# Mutating a minibinder against a C-terminal sorting domain protein

The target is a secretion system C-terminal sorting domain-containing protein from Flavobacteriales: MKTKIFFGFTIKPLLFAIAVATGVFANAQITTFPWTETFEDNSPTRADWTQIYELNNMSWTFATSASTGSWGVTAYQGTKFANYPGTSHDFDKTKLVSPPLNLSAVTSPTVSFYYINPYWSPDQNWLRVFYRTSTTSAWVQIAEFHSDITAWTSSGSIGIPPTTYQIAIECETDYGYSTLVDAVVVSGSNLAVKDLQKPTKSAISYYPNPVQDVLNYKSNEKVHEISIYNISGQKVDQYEAGANEGRINVSSLASGTYIVSGKTDRGTESFKMIKK

The starting binder has 93 residues: MTKDEQNVKLMEKVGKVVEQLFGEEAANSRTLSVYPEEPVNVFGFFDPKQDEDAHLYVPTSYTFEEIKEALKEIYFELTGEYVEIDYSDIKNI

The binder's first strand and the loop before it pair, backbone to backbone, with target T268, S270 and K272, while its first helix lies against target Y229, I231 and I259. All structures and binding effects here are computed, not measured. Each step is compared with the incumbent, the best design so far.

## R30->L/E69->V

What happens when two charged residues turn hydrophobic? R30->L/E69->V is predicted to strengthen binding and becomes the incumbent. Loop residue 30 keeps its backbone hydrogen bond to target K272 but no longer holds a positive charge beside it, plausibly relieving repulsion. In helix 3, residue 69 lets go of target I158 and G159. The pose shifts, and neither mutation can be credited alone.

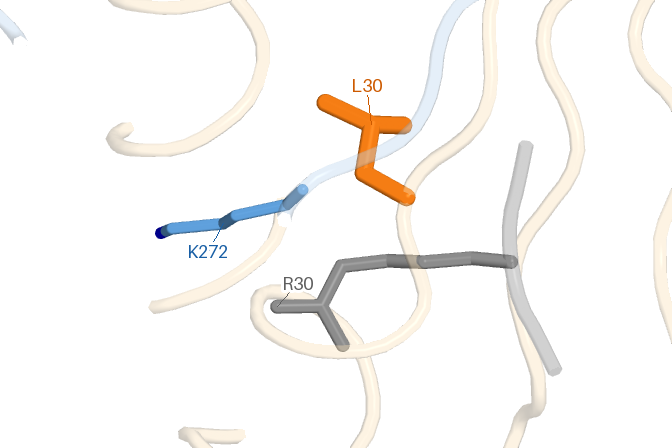
R30->L beside target K272, with the old side chain gray, the new one orange and the target blue. Only one of the repeated predictions is pictured each time, with dashes for its possible hydrogen bonds; the discussion ignores those that don't recur across predictions.

## V34->S/P59->F

How do strands 1 and 3 take V34->S/P59->F? The modelled interface deteriorates sharply. S34 still pairs with target T268, but F59 loses the proline's contact with target F9, and binder L30 loses its backbone bond to target K272. Either mutation could be responsible.

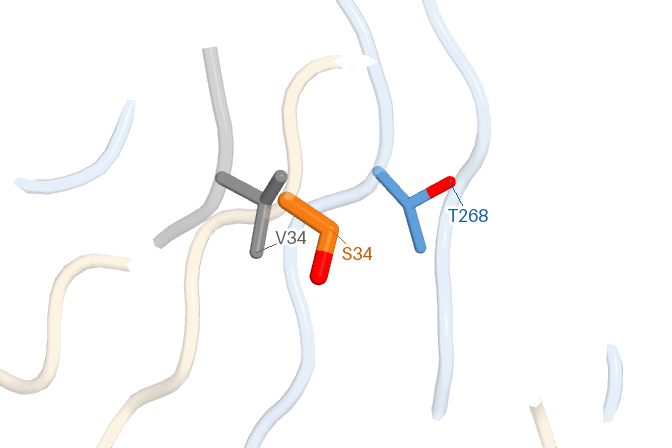
V34->S beside target T268.

## V42->E

Can strand 2 carry a charge here? V42->E comes out behind in the prediction. The valine only grazes target P199, and glutamate finds no lasting partner. Binder S33 and Y35 lose their hydrogen bonds to target E269, so the cost may be indirect.

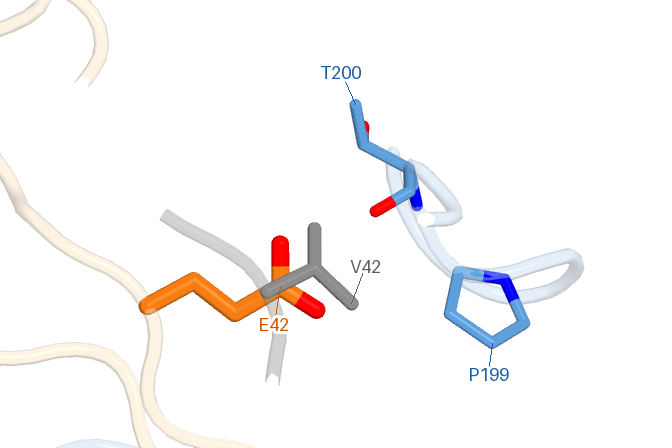
V42->E with target P199 and T200.

## E52->Q/Y62->P

What about an amide in strand 3 and a proline in a loop? E52->Q/Y62->P is predicted to weaken binding. Residue 52 gives up its charge and leaves target K2 and K4 for L196, while P62 loses the tyrosine's hold on target G8 and F9. Both losses may contribute.

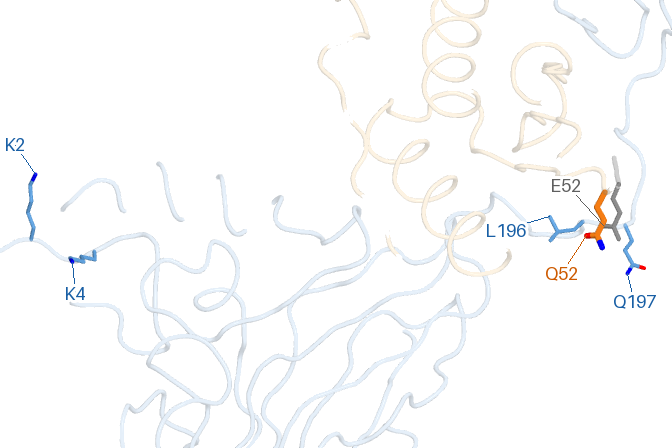
E52->Q with target K2, K4, L196 and Q197.

## S33->P

Does proline suit strand 1? S33->P is predicted to be very harmful. Serine hydrogen-bonds to target E269, whereas the mutant cannot be placed reliably on the target. Proline lacks both the hydroxyl and a backbone NH, and its rigid ring probably distorts the pairing strand.

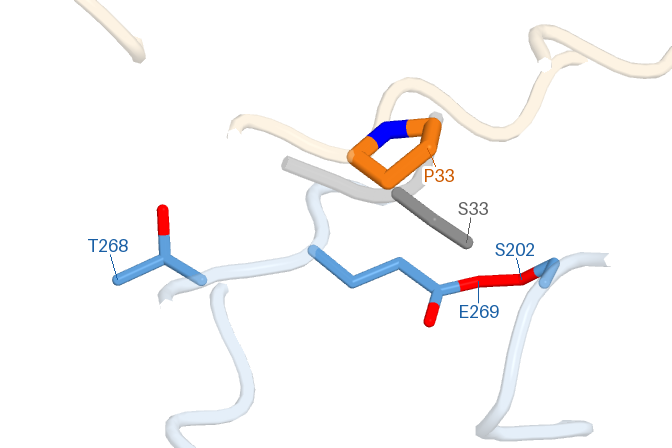
S33->P with target S202, T268 and E269.

## P39->D

And if strand 2 gives up a proline? P39->D comes out ahead in the prediction and is carried forward. Proline rests against target L196, while aspartate has no stable partner. The binder shifts and sheds other contacts too, so the contacts do not explain the gain.

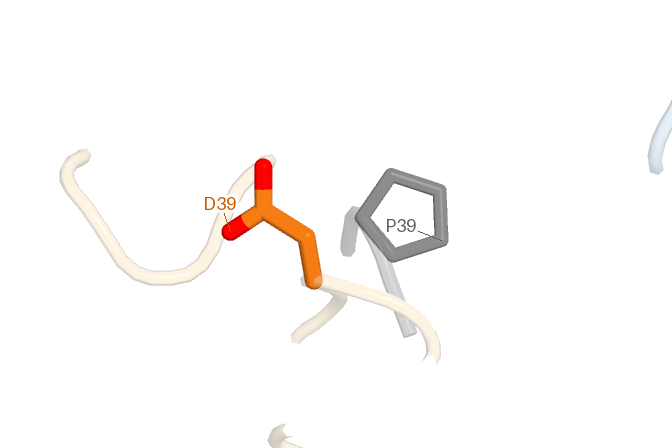
P39->D, with the old binder laid onto the new pose and no target residue near enough to draw.

## K9->R

Does it matter which basic residue helix 1 presents? K9->R leaves predicted binding about the same, and lysine stays. Its hydrogen bond to the backbone of target S232 becomes a glancing contact with arginine, suggesting that this bond is dispensable.

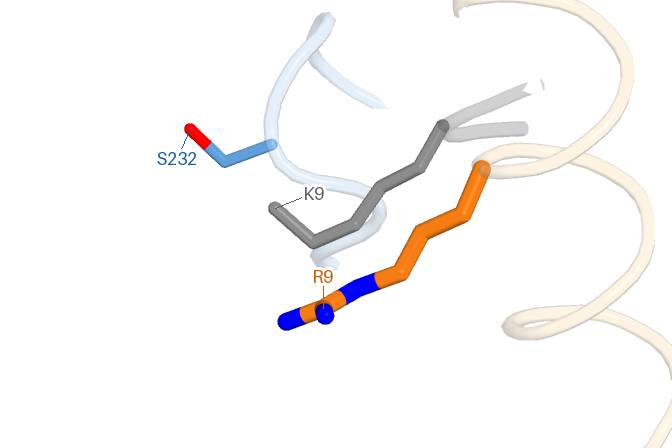
K9->R beside target S232.

## Y35->N/I74->W

What if one side chain shrinks while another grows? With Y35->N/I74->W, the modelled interface deteriorates. In strand 1, Y35 lies against target R266 and E269 and hydrogen-bonds to the latter; asparagine hardly reaches R266. In helix 3, residue 74 trades target F6 for K194. The missing tyrosine is a plausible cause, though this step does not isolate it.

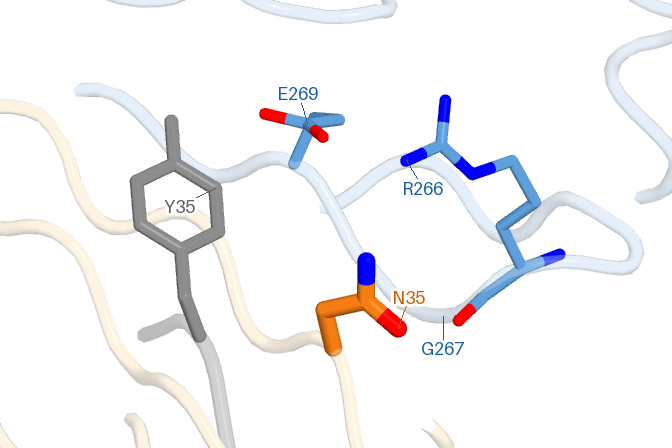
Y35->N with target R266, G267 and E269.

## V34->H/D53->W

Is there room for rings in strands 1 and 3? V34->H/D53->W is predicted to be harmless, without displacing the incumbent. H34 keeps the backbone bond to target T268, and W53 keeps those to target K2 and K4. Main-chain pairing may explain why such different side chains are tolerated.

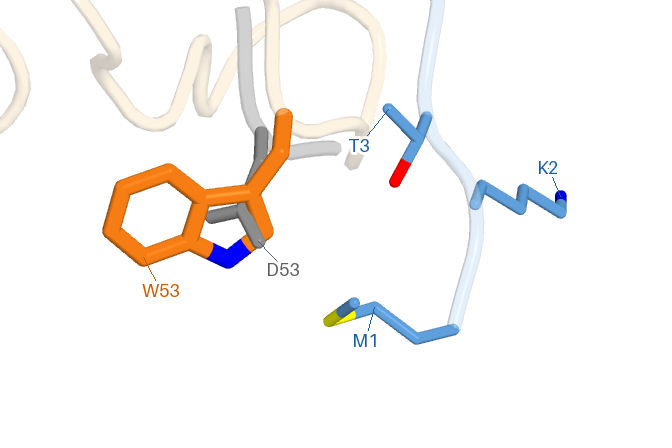
D53->W with target M1, K2 and T3.

## Y35->E

Can glutamate stand in for tyrosine beside a target arginine? Y35->E is predicted to weaken binding greatly. No salt bridge forms: E35 merely brushes target R266, and the packing and hydrogen bond with target E269 vanish. As with asparagine, the ring's broad surface seems to be missed, and repulsion from E269 may add to the cost.

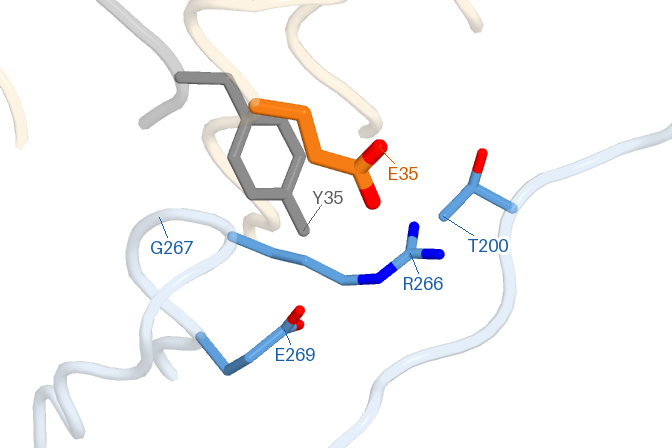
Y35->E with target T200, R266, G267 and E269.

## G15->D/K91->Y

What comes of mutating two positions without lasting target contacts? G15->D/K91->Y is predicted to be helpful, and both mutations are kept. In helix 1, D15 forms a salt bridge with target K272, while loop residue Y91 settles against target E144. Binder D4 also gains a salt bridge to target K263. Matching these lysines probably helps, but the two mutations share the credit.

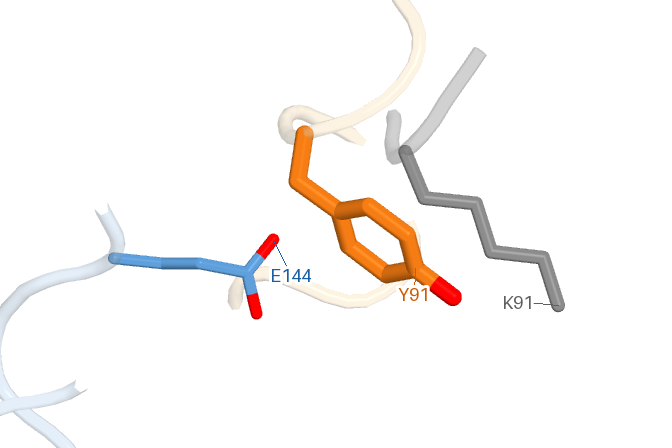
K91->Y beside target E144.

## E65->I

Would helix 3 favor a hydrophobic residue here? E65->I comes out behind in the prediction. Glutamate only skims target I142, A143 and E144, and isoleucine makes no persistent contact. Such faint contacts leave the decline unexplained.

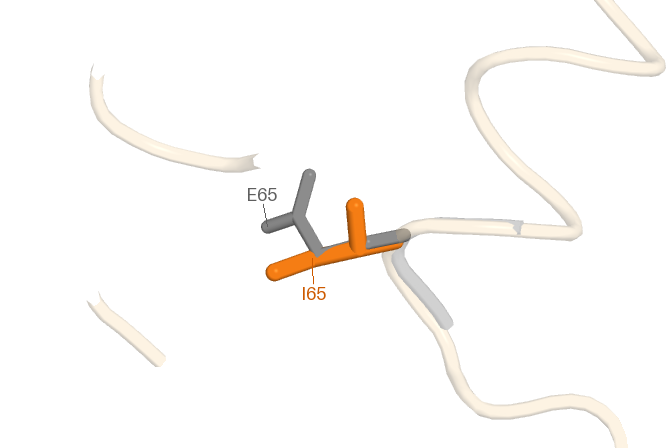
E65->I, with the old binder laid onto the new pose and no target residue within drawing range.

## K68->L

And one turn along the same helix? K68->L is predicted to be harmless but brings no advantage, so the incumbent stands. The hydrogen bond to the backbone of target I142 disappears, while binder E38 and Y57 gain bonds to target T200, perhaps compensating.

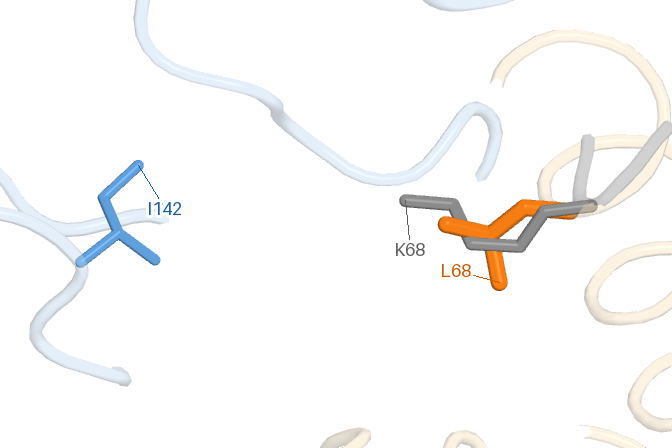
K68->L beside target I142.

## D4->A/Y57->F

What follows from trimming a carboxylate and a hydroxyl? D4->A/Y57->F comes out far behind in the prediction. In helix 1, A4 cannot make the salt bridge to target K263. In strand 3, F57 adds contacts with target F7 and G8, but the shifted binder loses the bond from L30 to target K272 and the packing of Y35 against target E269. These central contacts may outweigh the new ones, though neither mutation is tested alone.

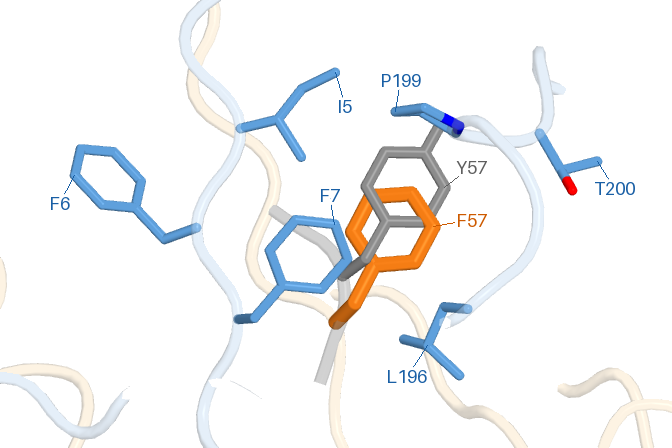
Y57->F with target I5, F6, F7, L196, P199 and T200.

## E5->H

How does histidine fare early in helix 1? E5->H is predicted to be harmful. Glutamate scarcely meets target Y229, whereas histidine lies against target G233 and hydrogen-bonds to its backbone. The added contacts do not account for this outcome.

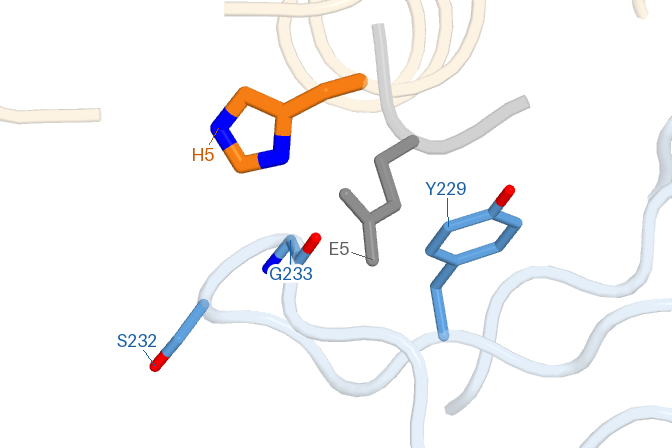
E5->H with target Y229, S232 and G233.

## E12->L

What does leucine do further along that helix? With E12->L, the modelled interface improves, giving a new incumbent. Both side chains sit against target I231 and I259, and leucine gives up a hydrogen bond to the backbone of target G233. A nonpolar group probably suits these isoleucines better than a carboxylate, which is costly to take out of water.

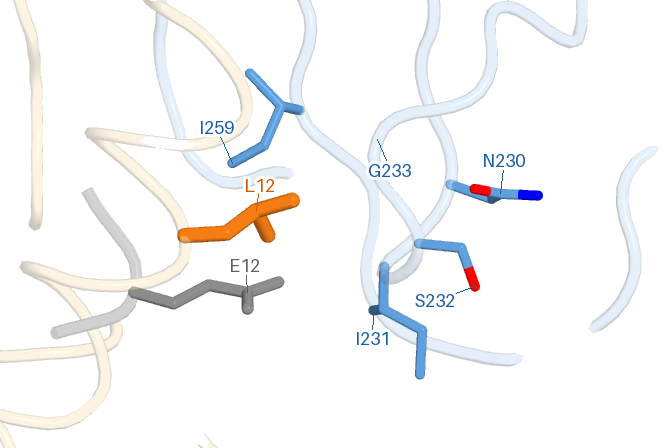
E12->L with target N230, I231, S232, G233 and I259.

## S29->D

Does an extra acid in helix 2 matter? S29->D comes out about level in the prediction and is not kept. Neither side chain engages the target steadily, which may explain the indifference.

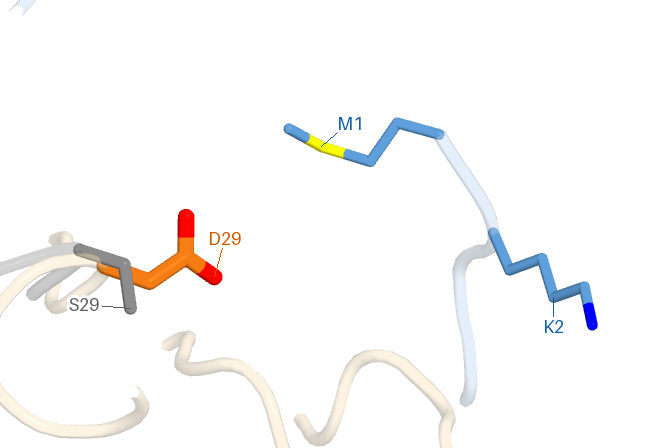
S29->D with target M1 and K2.

## The resulting design

The best design of the series carries E12->L/G15->D/R30->L/P39->D/E69->V/K91->Y: MTKDEQNVKLMLKVDKVVEQLFGEEAANSLTLSVYPEEDVNVFGFFDPKQDEDAHLYVPTSYTFEEIKVALKEIYFELTGEYVEIDYSDIYNI

It comes out far ahead of the start in the prediction, and its interface is modelled with confidence.

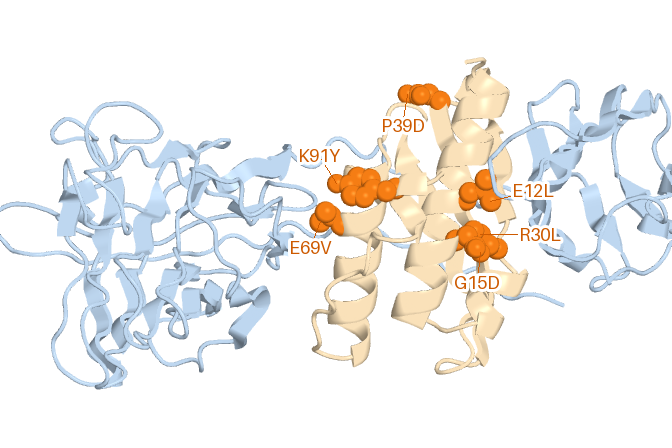
The final complex, with the target pale blue, the binder pale orange and the side chains that differ from the start as orange spheres.

## What this target wants

The predictions favor a binder whose residues 30, 32 and 34 pair through their backbones with target K272, S270 and T268. Along this strand they favor serine over proline at 33, and tyrosine at 35 to span target R266 and E269.

On helix 1 they favor hydrophobic V8, M11 and L12 around target I259, flanked by acidic D4 and D15 facing target K263 and K272, with an uncharged residue at nearby position 30. These charge preferences are inferred from paired mutations. D39, V69 and Y91 belong to the favored design, but their roles are unclear, and contacts with the target's N-terminus vary too much between poses to be a firm guide.

The predictions argue against proline in the pairing strand, a smaller polar or acidic residue at binder position 35, histidine at 5, glutamate at 42 and isoleucine at 65. They also suggest keeping charge off the target's isoleucine patch and positive charge away from its K272.